# Side-chain replacements in a minibinder against an Archaeoglobus protein

A tyrosine flanked by two arginines marks one end of this binding site on a nucleotidyltransferase domain-containing protein from Archaeoglobus sp. Our binder is an 81-residue design whose two helices lie against it.

Target sequence: MTTDVRAHTVDESEREKIVKKLTEVLRGKEEVIFAYLHGSFLTGNFRDVDVAVYLTESKDVSYELNLEVELKEILKLPVDVRILNSAPLSFRFNVIKNGLILFSRDERARSEFESKTISEYHDFAYFRKRYRREALGI

Starting binder: QSSDEDDDDERERRRSMRRKILKNIAYLIWEINEFKAFLEDFDDGGDDDDDEDTIESAEAYLAELKQHLKKDLDLLRKVDQ

Here is the predicted structure of the unmutated complex.
Amino acid sequence: MTTDVRAHTVDESEREKIVKKLTEVLRGKEEVIFAYLHGSFLTGNFRDVDVAVYLTESKDVSYELNLEVELKEILKLPVDVRILNSAPLSFRFNVIKNGLILFSRDERARSEFESKTISEYHDFAYFRKRYRREALGI
Amino acid sequence: QSSDEDDDDERERRRSMRRKILKNIAYLIWEINEFKAFLEDFDDGGDDDDDEDTIESAEAYLAELKQHLKKDLDLLRKVDQ
Repeated sequence: MTTDVRAHTVDESEREKIVKKLTEVLRGKEEVIFAYLHGSFLTGNFRDVDVAVYLTESKDVSYELNLEVELKEILKLPVDVRILNSAPLSFRFNVIKNGLILFSRDERARSEFESKTISEYHDFAYFRKRYRREALGI
Repeated sequence: QSSDEDDDDERERRRSMRRKILKNIAYLIWEINEFKAFLEDFDDGGDDDDDEDTIESAEAYLAELKQHLKKDLDLLRKVDQ
């Protein structure tokens, strides 16, 4: 959980400015191949601006934290950054399904990432649904 | 003087890093437990060919999750030092 627990709201004009600025900053980072905005910022009130990034190579939590600090200073809003490269499958799928692509500098890499994630998730989702139906006697 | 502000910034950065590592660990543990539960049930009863491919994929993914968890636990120990 972030340190700022207050929910925020912005009108559509302010939302568009935030998305544009976020995109500009992230596009300037050569290691970021593509990025998504996700979470409640897209749908209404939000505690954080949730950002997911796919990098040229996976990095550790220090990268996420450094980027969060930089983006918070720029946007004046709390930001949560997650690296997609090795994130859990359920998280990756949710970002693809419900997120907004900010930019991509390599559409082949993004297409491969999305196709792999969707395929893996569907295989396990079918398996999980069948298991729950059988286990619960529904 | 400047050391006091640097110390406060360093403590806040370490607390923030610790929170992120713990959050990542929580995601990994949750997903590990989900896949372990499904695999244990199927060891007793699955004999569909499609189930075997899915089981093998789930076993590989579970191993990947455990490797990532080990890396995050090691990182947490370093942060706590």

All structures and outcomes here are model predictions, untested by experiment. Each step modifies the best design so far, called the template. Replacements are always in the binder, and target residues are identified as such.

## Tyr61→Phe

Tyr61, on the second helix, packs against target Leu89 and hydrogen-bonds to its backbone. Relative to the template, predicted binding deteriorates, and the replacement is dropped. No reliable pose emerges. Phenylalanine keeps the ring but lacks the hydroxyl, suggesting that the hydrogen bond matters.

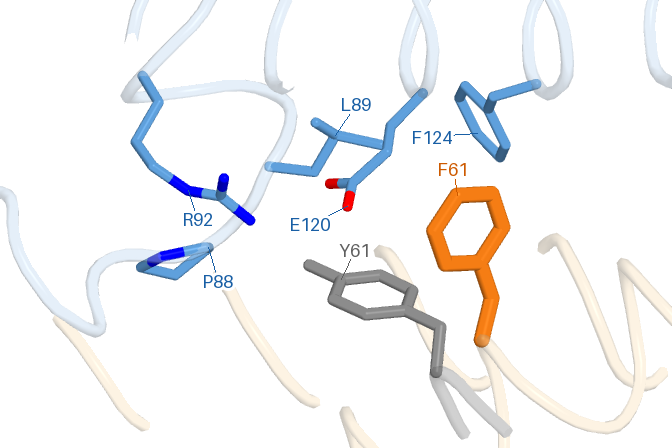
Tyr61→Phe near target Leu89, with the old side chain gray, the new one orange and target residues blue. These views use one predicted model apiece and draw its polar contacts as dashes; the text follows the consensus of the predictions, so the two can differ.

## Lys20→Arg

Lys20, on the first helix, forms salt bridges with target Glu64, Glu68 and Asp80 and hydrogen-bonds to the target's Val81 backbone. Arginine appears to impair predicted binding severely and is discarded. The model cannot place this binder with confidence. Although the charge survives, the broad guanidinium group may fit poorly where lysine's compact tip sits.

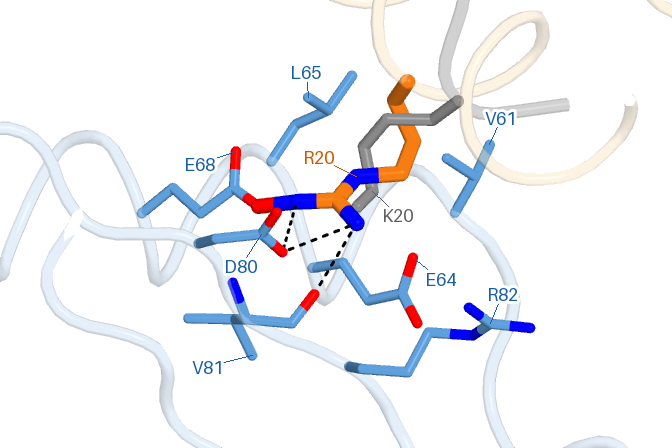
Lys20→Arg among target Glu64, Glu68 and Asp80.

## Glu31→Asp

Glu31, on the first helix, touches target Pro88 and hydrogen-bonds to target Ser90 and the Leu89 backbone. This replacement strengthens computed binding and enters the template. Aspartate retains those contacts and also reaches the target's Ser90 backbone. The shorter side chain probably positions its carboxylate better for backbone NH groups at the start of a target helix.

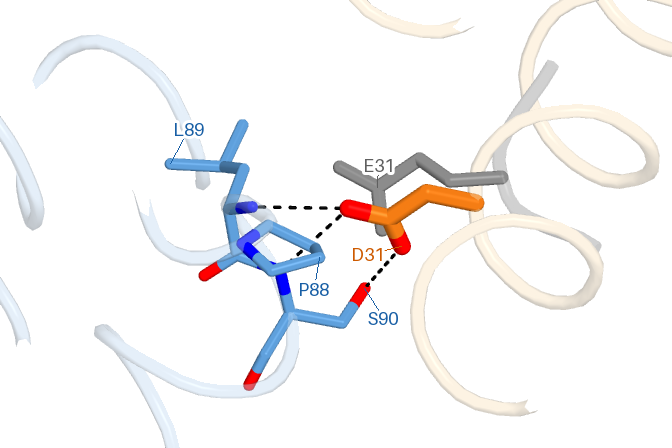
Glu31→Asp beside target Pro88, Leu89 and Ser90.

## Ser16→Asn, Phe38→Trp and Tyr61→Leu

Ser16 grazes target Leu65, Phe38 rests on target Phe127 and Arg128, and Tyr61 holds target Leu89. From what the model says, this combination likely diminishes binding greatly, so the template stands. Trp38 adds contact with target Phe124, while Leu61 leaves target Leu89 for Glu120. The lost hydrogen bond is again a suspect, though no replacement is isolated.

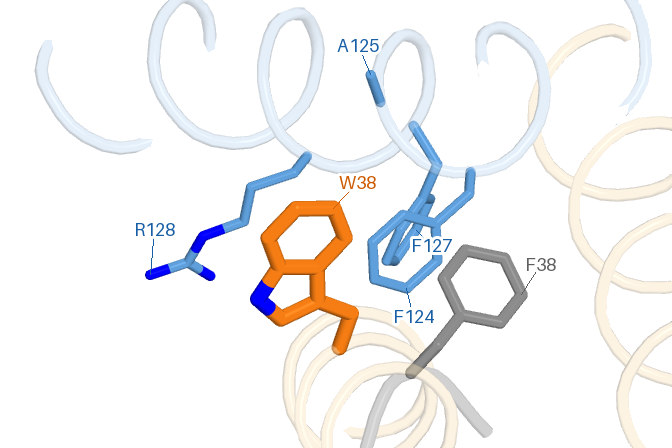
Phe38→Trp near target Phe124, Phe127 and Arg128.

## Lys23→Arg, Asn24→Tyr and Thr54→Tyr

Lys23 pairs with target Asp80, Asn24 hydrogen-bonds to target Arg82, and Thr54 lies against target Phe124 and Phe127. The predicted affinity trails that of the template, which is retained. Arg23 additionally reaches target Asp48, Tyr24 meets target Val61, Glu64 and Arg82, and Tyr54 moves to target Asp123. Binder Lys20 loses its backbone hydrogen bond to target Arg82, so the added bulk may disturb its neighbors.

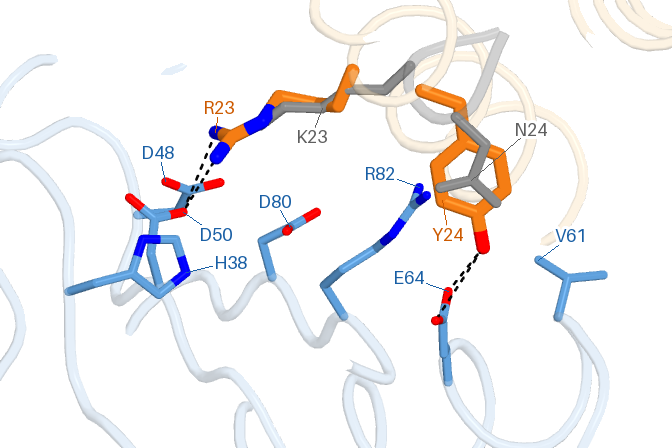
Asn24→Tyr and Lys23→Arg near target Asp48, Glu64, Asp80 and Arg82.

## Lys20→Asn

Besides its salt bridges, Lys20 packs along target Val61 and Leu65. Modelled binding under this replacement is badly impaired, and lysine stays. No dependable pose is found. Asparagine is short and neutral; together with arginine, it suggests that this position needs both charge and the shape of lysine.

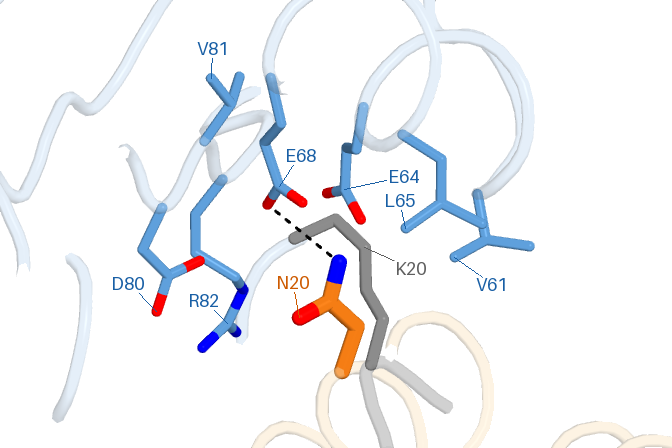
Lys20→Asn near target Glu64, Glu68 and Asp80.

## Asn24→His, Tyr27→Met and Gly45→Ala

On the first helix, Asn24 bonds to target Arg82, Tyr27 covers target Arg82, Pro88 and Phe91, and Gly45 has no steady partner. Predicted binding improves, and all three enter the template. His24 only brushes the target, Met27 keeps tyrosine's partners, and Ala45 settles against target Tyr131. Alanine also favors helices more than glycine does, which may help, but the credit belongs to the group.

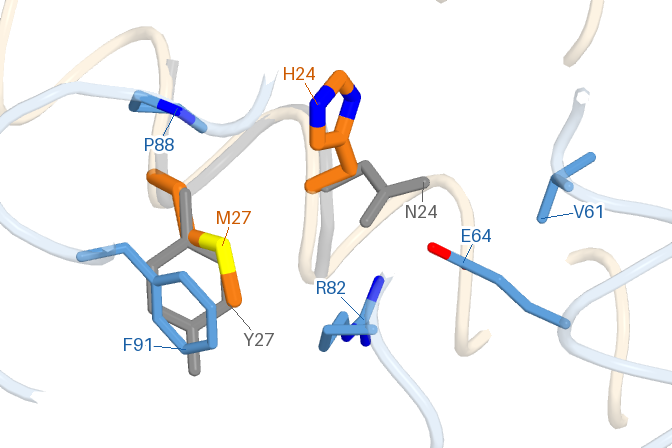
Tyr27→Met and Asn24→His near target Arg82, Pro88 and Phe91.

## Ser16→Ile, Met17→Asn and Ala45→Val

Ser16 skims target Leu65, Met17 spans target Val61, Ser62 and Leu65, and Ala45 meets target Tyr131. These replacements appear to weaken predicted binding sharply and are set aside. Ile16 and Val45 keep the same partners, but Asn17 retains only target Leu65. A short polar amide plausibly covers this greasy patch poorly, although the β-branched newcomers could also strain the helix.

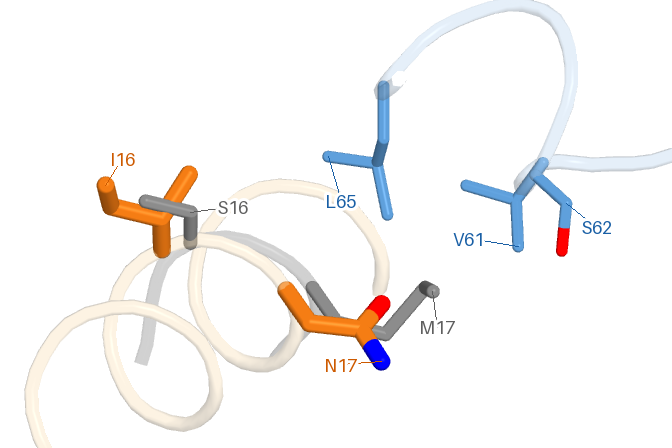
Met17→Asn and Ser16→Ile near target Val61, Ser62 and Leu65.

## Asp47→Ala

Asp47 sits in the binder's loop without lasting target contact. The replacement leaves computed binding about as it is and is not adopted. Alanine also finds no partner, which probably explains the indifference.

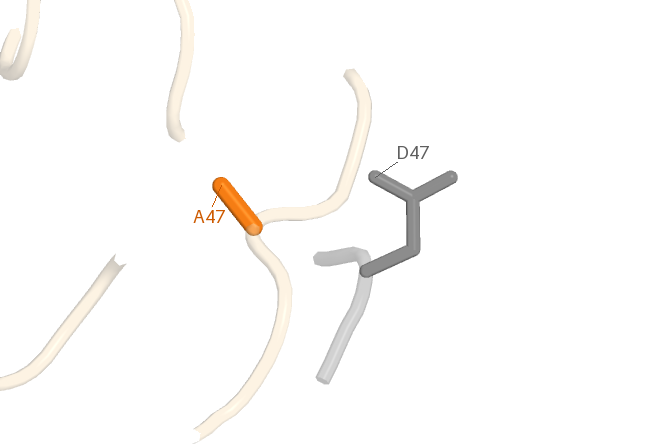
Asp47→Ala, with no target residue close enough to draw.

## Glu34→Tyr, Asp51→Asn and Leu75→Val

Glu34 and Asp51 form salt bridges with target Arg128 and Arg130, respectively, while Leu75 grazes target Val61. According to the model, the set likely has little effect on binding, and the template stays. Both bridges disappear and Val75 loses contact, but binder Asp41 now pairs with target Arg128. The original bridges may be dispensable, or their loss compensated.

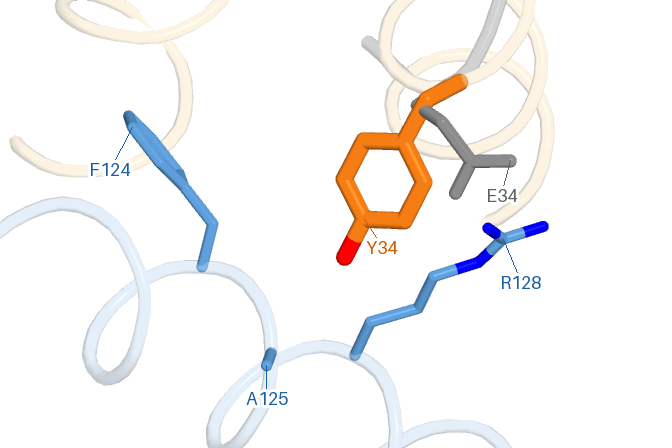
Glu34→Tyr near target Phe124, Ala125 and Arg128.

## Thr54→Tyr

Thr54, on the second helix, leans on target Phe127. Predicted affinity roughly equals the template's, so threonine remains. Tyrosine touches target Asp123 as well as Phe127, but that extra contact apparently adds little.

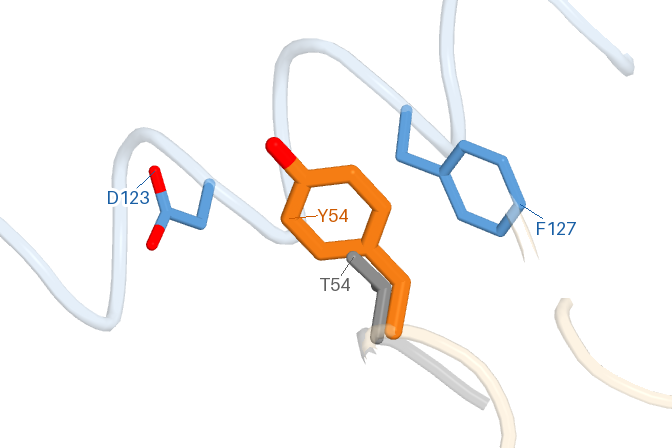
Thr54→Tyr beside target Asp123 and Phe127.

## Lys23→Arg, Asp31→Phe and Asp41→Arg

Lys23 lies against target Arg82, Asp31 hydrogen-bonds to target Leu89 and Ser90, and Asp41 brushes target Arg128 and Arg132. Computed binding is greatly impaired, and none is kept. The pose shifts, with Arg23 bridging target Asp48 and Asp80 and Arg41 resting on target Tyr131. Phe31 touches target Pro88 and Ser90 but cannot supply aspartate's hydrogen bonds. That loss and the positive charge introduced near target arginines are both plausible causes.

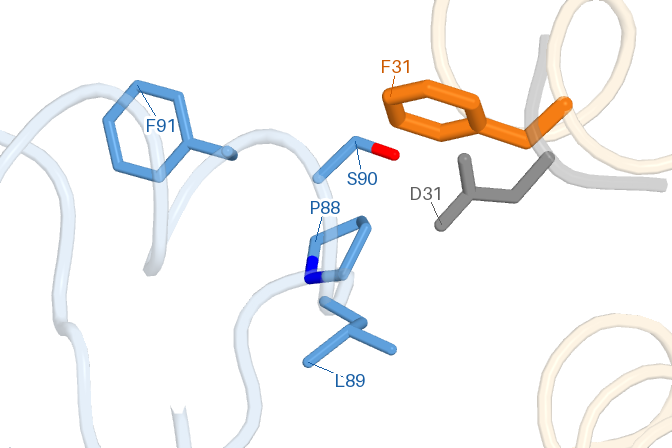
Asp31→Phe beside target Pro88, Leu89 and Ser90.

## Phe35→His, Phe42→Val and Thr54→Tyr

Phe35 contacts target Leu89 and Phe124, Phe42 contacts target Phe127 and Tyr131, and Thr54 contacts target Phe127. Predicted binding improves, making this the new template. His35 keeps target Phe124, Val42 keeps target Tyr131, and Tyr54 adds target Asp123. Binder Phe38, Asp41 and Ala45 gain contacts with target Tyr131, Ala135 and Glu134, respectively. Since Tyr54 alone changed little, the smaller side chains may let the helices settle closer, perhaps in concert with it.

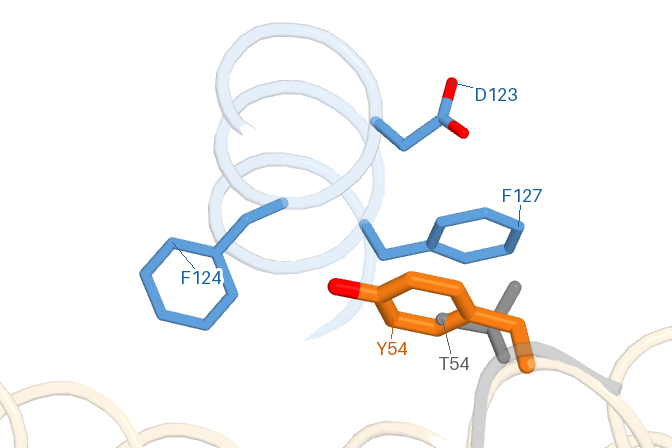
Thr54→Tyr near target Asp123, Phe124 and Phe127.

## Asp41→Lys

Asp41, late in the first helix, now forms salt bridges with target Arg128 and Arg132. Lysine appears to impair modelled binding severely and is rejected. It makes only glancing contact with target Arg132, and binder Ala45 loses target Glu134. Reversing the charge probably turns attraction into repulsion, consistent with the earlier set containing Arg41.

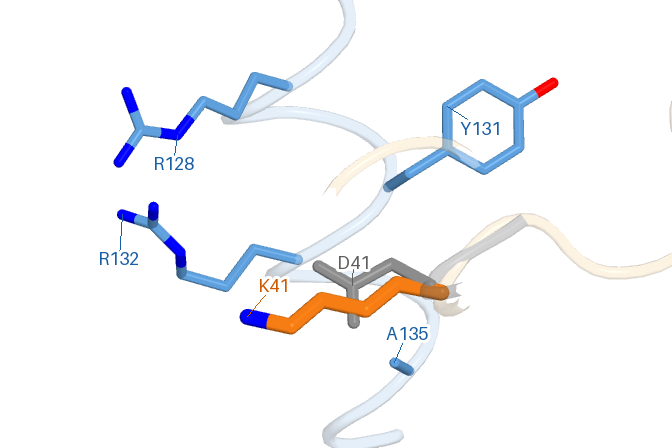
Asp41→Lys near target Arg128, Tyr131 and Arg132.

## Lys20→Thr, Val42→Ile and Tyr61→His

Lys20 engages the target's acidic cluster, Val42 touches target Tyr131, and Tyr61 bonds to target Leu89. The combination weakens predicted binding greatly and is dropped. Ile42 keeps its partner, but Thr20 retains only target Val61, and His61 loses the hydrogen bond. Earlier single replacements make positions 20 and 61 the likely culprits.

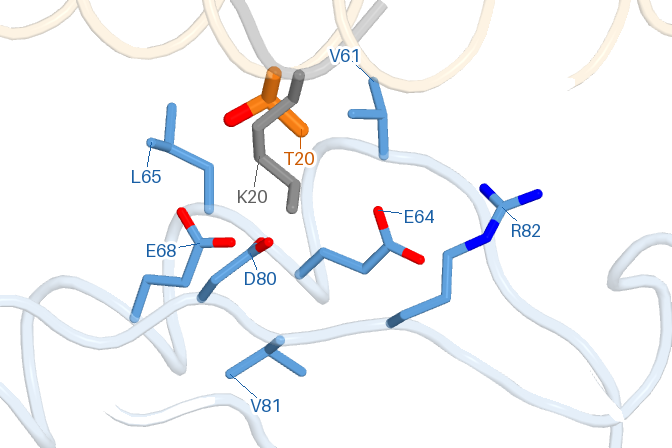
Lys20→Thr near target Val61, Glu64, Glu68 and Asp80.

## Arg13→Asp, Lys23→Arg and Met27→Gln

Arg13 skims target Leu65, Lys23 bridges target Asp48 and Asp80, and Met27 packs against target Arg82 and Phe91. The model suggests essentially no effect on binding, and the template stands. Asp13 loses contact, Arg23 preserves the bridges, and Gln27 keeps the packing while hydrogen-bonding to target Arg82. Retaining similar charge at 23 and similar length at 27 may explain the tolerance.

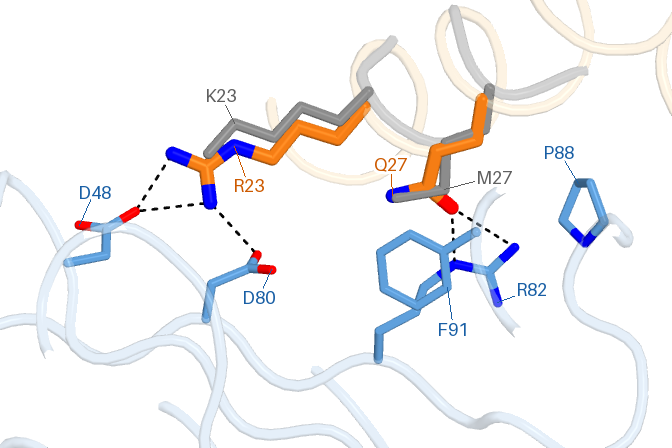
Met27→Gln and Lys23→Arg near target Asp48, Asp80, Arg82 and Phe91.

## Arg13→Lys, Lys23→Glu and Phe38→Ile

Arg13 lies lightly on target Leu65, Lys23 pairs with target Asp48 and Asp80, and Phe38 nestles among target Phe124, Phe127, Arg128 and Tyr131. Predicted affinity falls far below the template's, so the set is discarded. Lys13 loses contact, Glu23 puts a negative charge beside target Asp80, and Ile38 loses target Tyr131. Repulsion and poorer aromatic packing may both contribute.

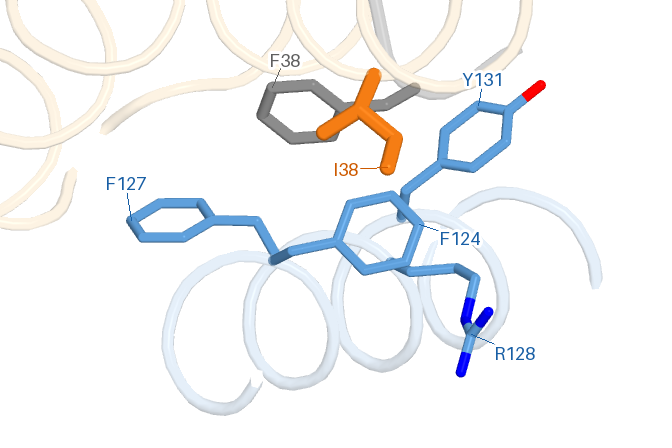
Phe38→Ile among target Phe124, Phe127, Arg128 and Tyr131.

## What the target wants

The best design carries Asn24→His, Tyr27→Met, Glu31→Asp, Phe35→His, Phe42→Val, Gly45→Ala and Thr54→Tyr. Its interface is confidently modelled, and it is predicted to bind far better than the start.

Final binder: QSSDEDDDDERERRRSMRRKILKHIAMLIWDINEHKAFLEDVDDAGDDDDDEDYIESAEAYLAELKQHLKKDLDLLRKVDQ

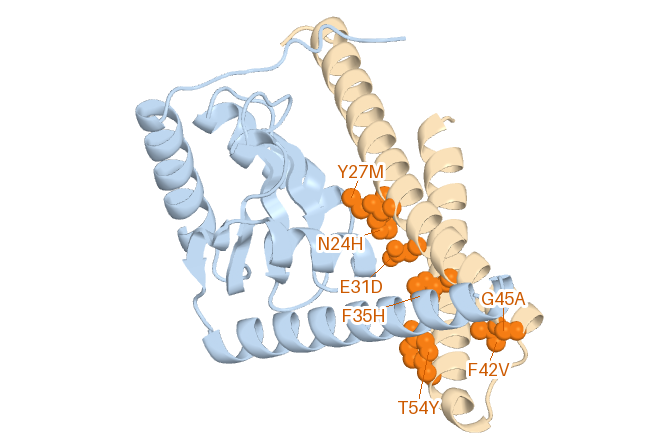
The final complex, with the target pale blue, the binder pale orange and side chains that differ from the start as orange spheres.

Single replacements give the firmest evidence. The predictions favor binder Lys20 for target Glu64, Glu68 and Asp80, a short carboxylate at 31 for target Leu89 and Ser90, an acid at 41 for target Arg128 and Arg132, and Tyr61 with its hydroxyl for the target's Leu89 backbone.

More tentatively, they favor methionine at binder position 17, a positive charge at 23, and phenylalanine at 38, with smaller side chains at 35, 42 and 45 against the target's aromatic helix face. Binder positions 13, 34, 47, 51 and 54 look more tolerant. The predictions argue against reversing charges at 23 or 41, putting a bulky hydrophobe at 31, or assuming that arginine can substitute for Lys20 or phenylalanine for Tyr61.